# A nanobody interface with an LprI family protein

The target was a protein of the LprI lysozyme inhibitor family from Kosakonia pseudosacchari, possibly a single domain of it. The site lay mainly on helices and mixed hydrophobic side chains with charged ones. The binder was a 125-residue nanobody, numbered here sequentially along its chain rather than by an antibody scheme.

Target sequence: MAQSNNELAAWDRSVTDAYTIQLQQQQEIDPADKTALAGMKAAQRDWLKKRNQCQTDAACLTKSMQQRSFELVSKIQ

Starting nanobody: QVQLQESGGGLVQAGGSLRLSCAASGRIRYFLGMGWFRKAPGKEREFVAAIGTASGDTYYADSVKGRFAFSRDNAKNTVYLQMNSLKPEDTAVYYCVAGNPLGPLYPVPSQYDYWGQGTQVTVSS

Predicted starting complex, target first:
Amino acid sequence: MAQSNNELAAWDRSVTDAYTIQLQQQQEIDPADKTALAGMKAAQRDWLKKRNQCQTDAACLTKSMQQRSFELVSKIQ
Amino acid sequence: QVQLQESGGGLVQAGGSLRLSCAASGRIRYFLGMGWFRKAPGKEREFVAAIGTASGDTYYADSVKGRFAFSRDNAKNTVYLQMNSLKPEDTAVYYCVAGNPLGPLYPVPSQYDYWGQGTQVTVSS
């Protein structure tokens, strides 16, 4: 309804899409490397815990998702 | 690297249709987004349409909604822009783009690192 809700959804999708692409890239580089894949999944879970400390604070959530999106995109090759 | 090559431009009468194609080489499926921008003489580059490569969600400028349709063929590593109900104001050079648009920034040109050479679309009245 408000513009901030649409923006939060866009940033949430940005994190999800970047994470999905990162996993796909890792599977193509070395599908047998379970350690790398497990590390990526653990990092995402840890990031989610930290983001959720924002509760309903839209500015906190937006900043967290912006930073994570940039971090993930920097690893796409 | 990534190379983008547009085709399908041309001259068409108002009300007509054209289909633009963009063939991509390289690791195009690892970009978050692909899209189309256009530039008419005397105007700044204008966002037309984009797709999120992981989600498949499409985004359109208000001026083209309902008339243009974005699609892609992953098997051919190709994206398309179907342009219907063309108007003279659609006359422009159309550029295929690829990059990593973040958040709501799909319409922002600086989010796209790769740009094709452009294909001319001319709509006569």
């Amino acid at each position: 309804m408000a513009q901030s809700n649409n923006e939060l959804a866009a940033w949430d999708r940005s994190v999800t899409d970047a994470y999905t692409i990162q996993l796909q890239q890792q599977q193509e580089i070395d599908p047998a490397d379970k350690t790398a894949l497990a590390g990526m999944k653990a990092a995402q879970r840890d990031w989610l815990k930290k983001r959720n400390q924002c509760q309903t604070d839209a500015a906190c959530l937006t900043k967290s998702m912006q930073q994570r999106s940039f971090e993930l995109v920097s690893k796409i090759q | 690297q990534v190379q983008l090559q547009e085709s399908g431009g041309g001259l068409v009468q108002a009300g007509g249709s054209l289909r633009l194609s963009c063939a991509a080489s390289g690791r195009i499926r690892y970009f978050l987004g692909m899209g189309w921008f256009r530039k008419a003489p005397g105007k700044e580059r204008e966002f037309v349409a984009a797709i999120g490569t992981a989600s498949g969600d499409t985004y359109y400028a208000d001026s083209v909604k309902g008339r243009f349709a974005f699609s892609r063929d992953n098997a051919k590593n190709t994206v398309y822009l179907q342009m219907n109900s063309l108007k003279p104001e659609d006359t422009a050079v159309y550029y295929c783009v690829a990059g990593n648009p973040l958040g709501p920034l799909y319409p922002v040109p600086s989010q796209y690192d790769y740009w094709g050479q452009g294909t001319q679309v001319t709509v006569s009245s």

All structures were predicted, and every binding outcome was computed from them rather than measured.

At the start, the binder's CDR1 loop lay over target I21 and reached E28, CDR2 met target R13, D17, T20 and I21, and CDR3 covered the region around target W11 and V73. Each trial mutated the best design so far, called the working design, and was compared with it.

## CDR1 and the tip of CDR2

The first trial changed R to T at position 27, a CDR1 residue with no steady target contact. With this mutation in place, the binder was predicted to fall far behind the working design. No reliable binding pose emerged. Lost contacts could not explain this, though the arginine may have helped to shape the loop.

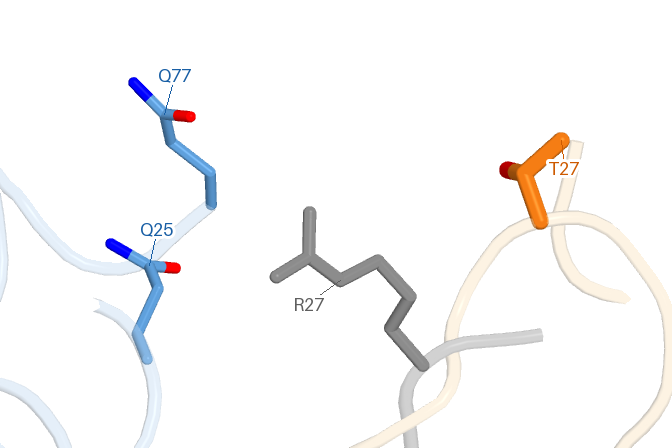
R to T at position 27, overlaid on the working design's pose near Q25 and Q77, with the old side chain gray, the new one orange and target residues blue. These views use one predicted model apiece and draw its polar contacts as dashes; the text counts only contacts that most of the models share.

The second trial changed A to V at position 54 in CDR2, where alanine rested against target D17, T20 and I21. The valine form was predicted to grip the target more tightly and became the working design. Valine contacted D17 and I21. It gained no new partner, but its larger hydrophobic surface probably fitted more snugly beside I21.

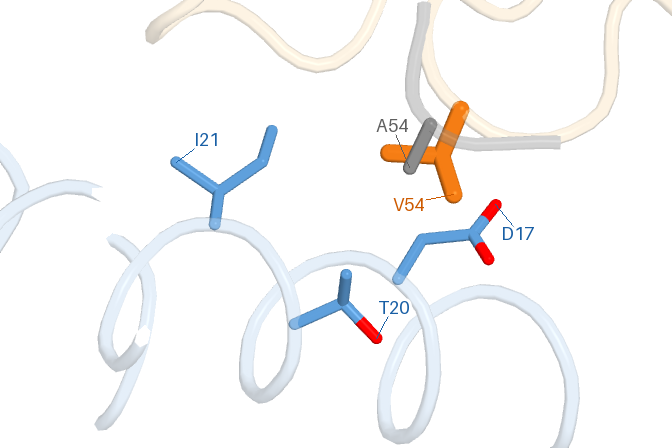
A to V at position 54, with target D17, T20 and I21.

That valine, lying on target D17 and I21, was next changed from V to N at position 54. The effect was a sharp fall in predicted affinity. Asparagine hydrogen-bonded to D17, but the I21 contact disappeared and the pose shifted. A polar bond was apparently a poor exchange for hydrophobic packing here, and valine stayed.

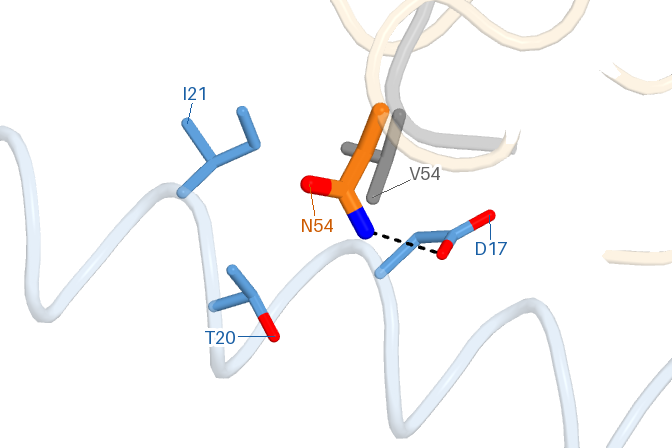
V to N at position 54, with target D17, T20 and I21.

The fourth trial changed D to H at position 57, a CDR2 residue that only grazed target R13 in the working design. Against the target, this variant was predicted to perform about on par. Histidine packed against R13, perhaps making up for the loss of the complementary charge. The aspartate was retained.

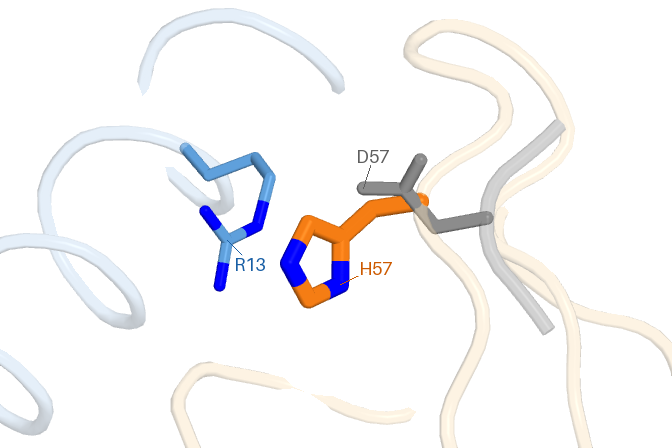
D to H at position 57, with target R13.

Nearby, a serine in light contact with target R13 and D17 was changed from S to A at position 55. With alanine in place, the modelled binder did far worse than the working design and had no dependable pose. The serine's hydroxyl may have supported the CDR2 turn or suited its charged surroundings.

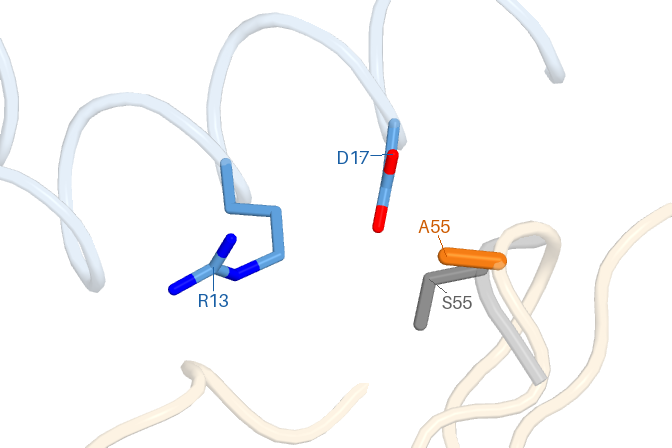
S to A at position 55, overlaid on the working design's pose beside target R13 and D17.

## The aromatic and basic residues of CDR1

The sixth trial combined Y to A at position 30 with S to T at position 55. The tyrosine had lain across target I21, Q25 and E28 and hydrogen-bonded to E28, while the serine had brushed R13 and D17. This form was predicted to hold the target less tightly. Alanine kept only I21, and threonine just reached D17. Losing the ring and its hydrogen bond was a plausible cause, although neither mutation was tested alone.

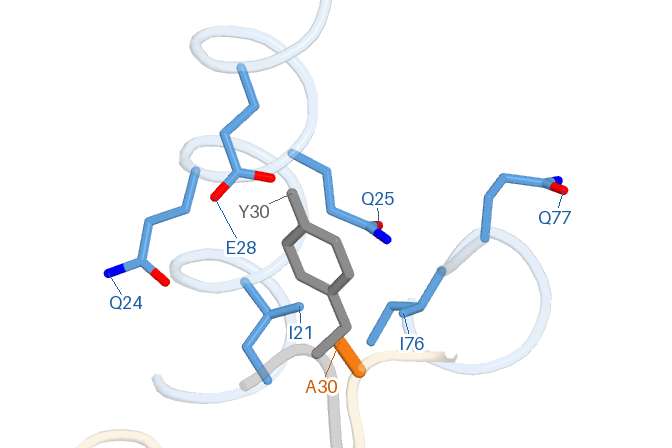
Y to A at position 30, with target residues including I21, Q25 and E28.

The next mutation was R to S at position 29. This arginine had formed a salt bridge with target E28 at the start but had no steady contact in the working design. The change lowered predicted affinity steeply, leaving no credible pose. A long, positive side chain may have been useful near E28 even without a persistent bridge.

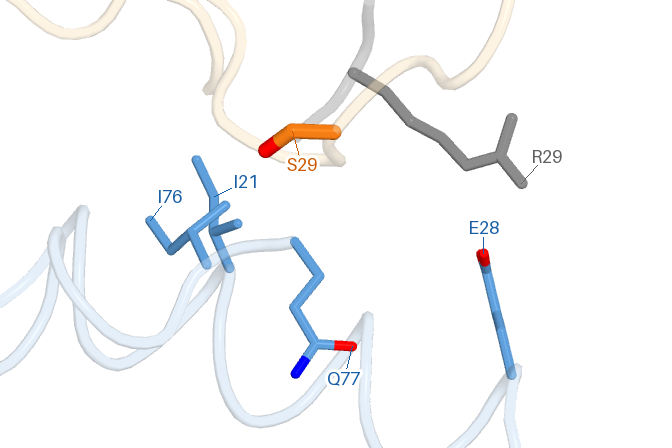
R to S at position 29, overlaid on the working design's pose near target I21, E28, I76 and Q77.

The eighth trial paired R to Q at position 27, which lacked a steady partner, with P to W at position 104 in CDR3, where proline sat on target A10 and W11. The variant was predicted to perform worse than the working design. Glutamine also found no partner, and tryptophan met E7 instead of A10 and W11. The large ring may not have fitted the proline's place, but either mutation could have been responsible.

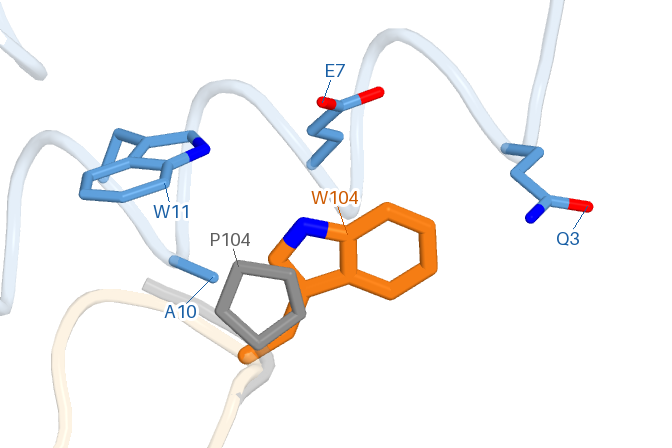
P to W at position 104, with target Q3, E7, A10 and W11.

## CDR3 and the surface around target W11

Two neighbours were then changed together, L to I at position 102 and G to E at position 103. The leucine had packed against target W11, S69 and V73, and the glycine backbone had hydrogen-bonded to S14. With both in place, the binder was predicted to do far worse, and no pose could be assigned with confidence. Isoleucine branches close to the backbone, and glutamate adds bulk and charge where there was no side chain, so either might have disturbed the loop.

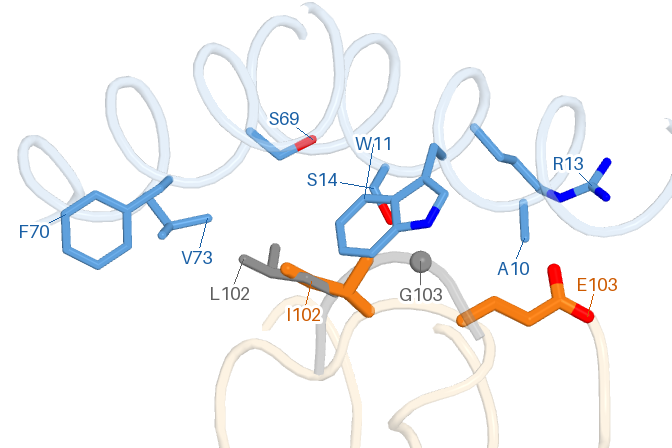
L to I at position 102 and G to E at position 103, overlaid on the working design's pose near target W11, S14, S69 and V73.

The tenth trial changed only L to F at position 102, again replacing the leucine on target W11, S69 and V73. The phenylalanine form had a weaker predicted grip. Its ring kept those partners and added F70, so the contacts alone did not explain the decline. A rigid, flat ring may have matched this surface less well than leucine.

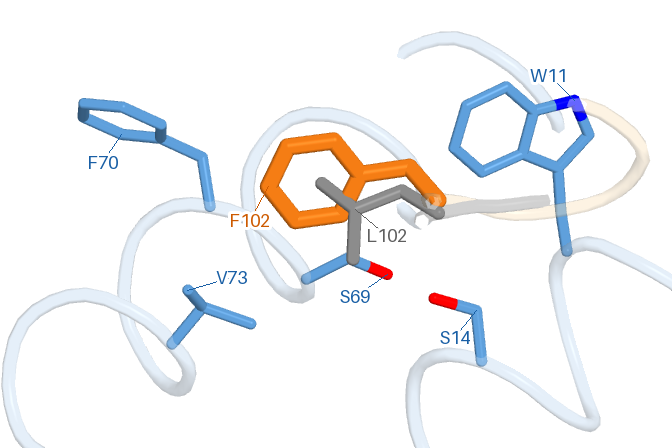
L to F at position 102, with target W11, S14, S69, F70 and V73.

The adjacent proline, which made only marginal contact with target S14, was changed from P to E at position 101. Computed affinity dropped greatly, and the binder had no convincing pose. Because proline restricts the backbone, it may have held CDR3 in shape for its neighbours to bind.

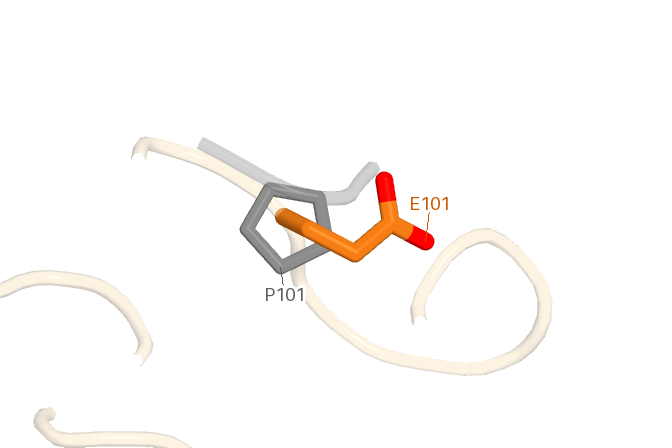
P to E at position 101, overlaid on the working design's pose.

## The flanking positions of CDR1 and CDR3

The twelfth trial changed R to G at position 29, where the arginine still had no steady contact. Against the target, this variant was predicted to perform far worse, and its pose was unresolved. Serine had fared similarly, which suggested that the loss of arginine mattered more than the flexibility of glycine.

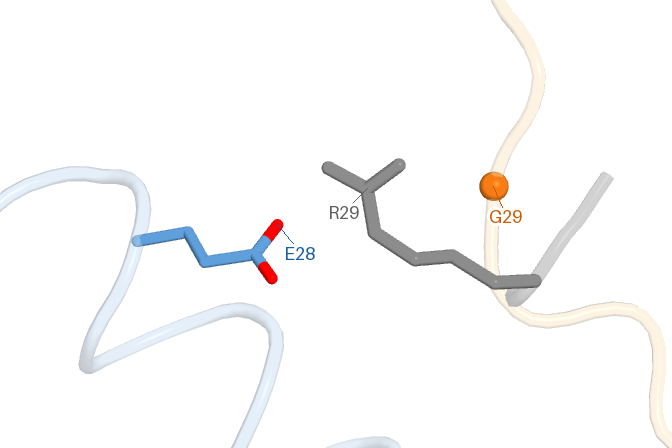
R to G at position 29, overlaid on the working design's pose near target E28.

In CDR3, a leucine resting on target W11 was changed from L to H at position 105. With histidine in place, the binder was predicted to outbind the working design, and the mutation was carried forward. Histidine also packed on W11, while binder Y30 lost its packing against target E28. The contacts offered no clear explanation, though the imidazole ring may have paired well with the tryptophan.

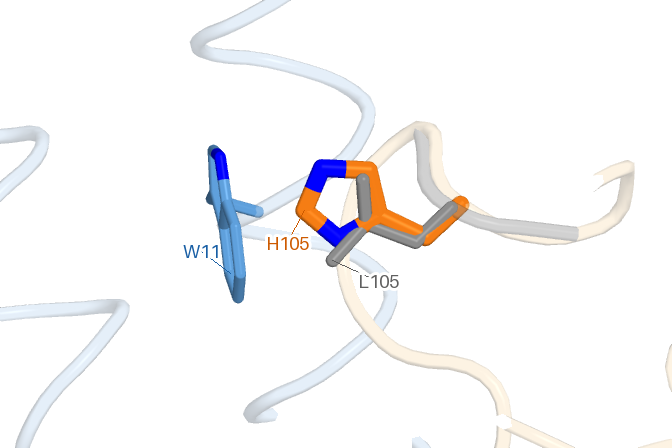
L to H at position 105, with target W11.

The fourteenth trial changed F to Q at position 31, a CDR1 residue without a lasting target contact. This form was predicted to bind far less tightly and gave no trustworthy pose. With no target contact to lose, the cause may have lain in how the loop was arranged in this design.

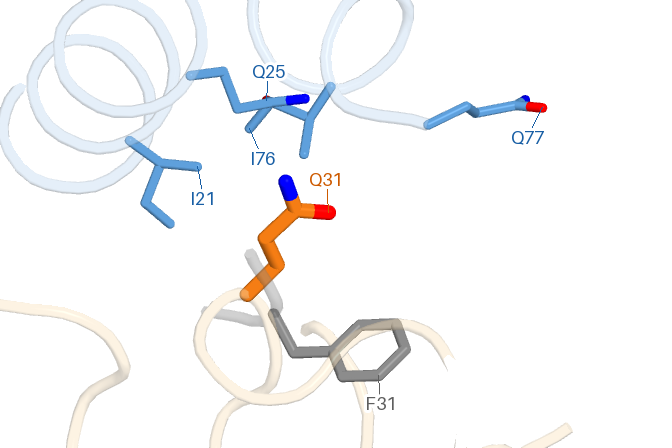
F to Q at position 31, with target I21, Q25, I76 and Q77.

Next came R to H at position 29 together with Y to L at position 30. In the current working design, the arginine formed a salt bridge with target E28, and the tyrosine hydrogen-bonded to E28 while packing on I21 and Q25. The pair greatly lowered predicted affinity. Neither replacement held a steady contact, the pose moved, and binder L102 lost target F70 and V73. The two original residues probably helped to orient the whole nanobody, though their contributions could not be separated.

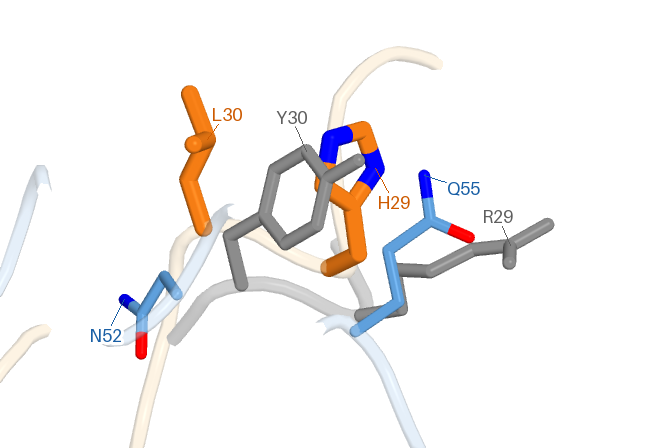
R to H at position 29 and Y to L at position 30, with the earlier binder laid onto the new pose near target N52 and Q55.

## CDR2 and the hydrophobic contacts

The sixteenth trial combined F to Q at position 31 with G to L at position 52 in CDR2. Neither original residue had a steady target contact. The variant was predicted to perform better and became the working design. Leucine packed against target R13, glutamine brushed Q77, and binder Y30 regained its packing on E28. Since the glutamine alone had fared so poorly, the leucine probably made the difference, perhaps by covering the aliphatic part of R13. It was not tested alone, however, and the two may have depended on each other.

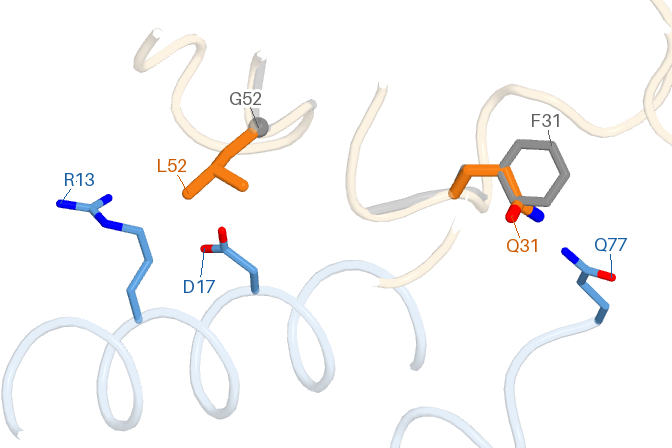
G to L at position 52 and F to Q at position 31, with target R13, D17 and Q77.

The following mutation was V to L at position 54, where valine now touched target D17, T20 and I21. With leucine in place, the modelled binder roughly matched the working design. The partners were unchanged, suggesting that valine already supplied enough hydrophobic bulk, and it was kept.

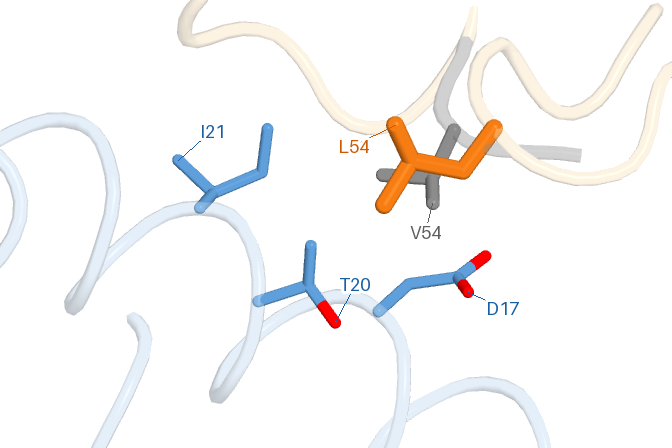
V to L at position 54, with target D17, T20 and I21.

The eighteenth trial changed L to S at position 102, where leucine now spanned target W11, S69, F70 and V73. The serine form was predicted to grip less tightly and was not adopted. It reached only W11, probably leaving the hydrophobic patch uncovered. Together with the phenylalanine result, this pointed to a preference for a medium-sized aliphatic side chain.

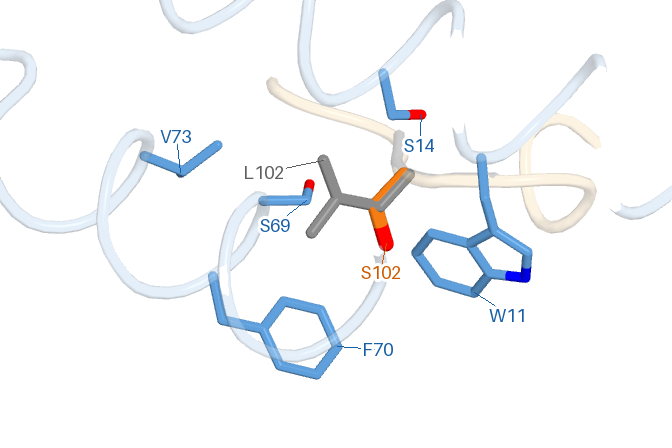
L to S at position 102, with target W11, S14, S69, F70 and V73.

## The assembled interface

The best design came from the sixteenth trial and carried F to Q at position 31, G to L at position 52, A to V at position 54 and L to H at position 105. It was predicted to bind far better than the starting nanobody, with moderate confidence in the modelled interface.

Final nanobody: QVQLQESGGGLVQAGGSLRLSCAASGRIRYQLGMGWFRKAPGKEREFVAAILTVSGDTYYADSVKGRFAFSRDNAKNTVYLQMNSLKPEDTAVYYCVAGNPLGPHYPVPSQYDYWGQGTQVTVSS

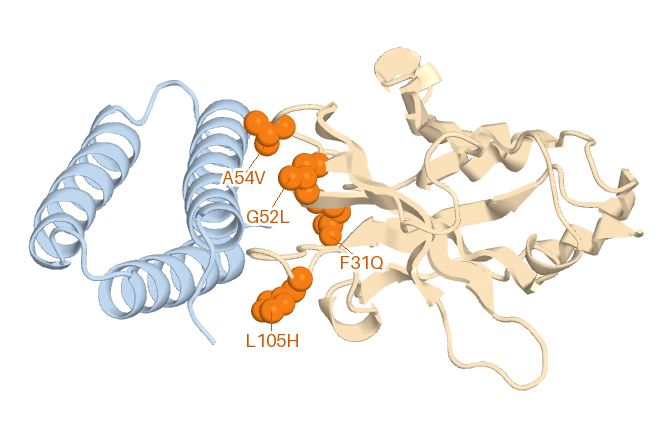
The final complex, with the target pale blue, the binder pale orange and the side chains that differ from the start shown as orange spheres.

The predictions favored a binder that covered two hydrophobic regions and met the charged residues beside them. Around target W11, F70 and V73, they favored leucine at binder position 102 and histidine at 105, in a loop that retained P101, P104 and the G103 backbone bond to target S14. Around target I21, they favored valine or leucine at position 54 and the tyrosine at 30, which joined binder R29 in engaging target E28. Target R13 was met by binder L52, S55 and D57, with histidine tolerated at 57.

The changes to avoid, on these predictions, were asparagine at position 54, a small polar or an aromatic residue at 102, loss of the arginine at 29, and glutamine at 31 without leucine at 52. Binder residues with little direct contact also called for caution, since the single replacements tried at R27, S55 and P101 each brought a large predicted loss.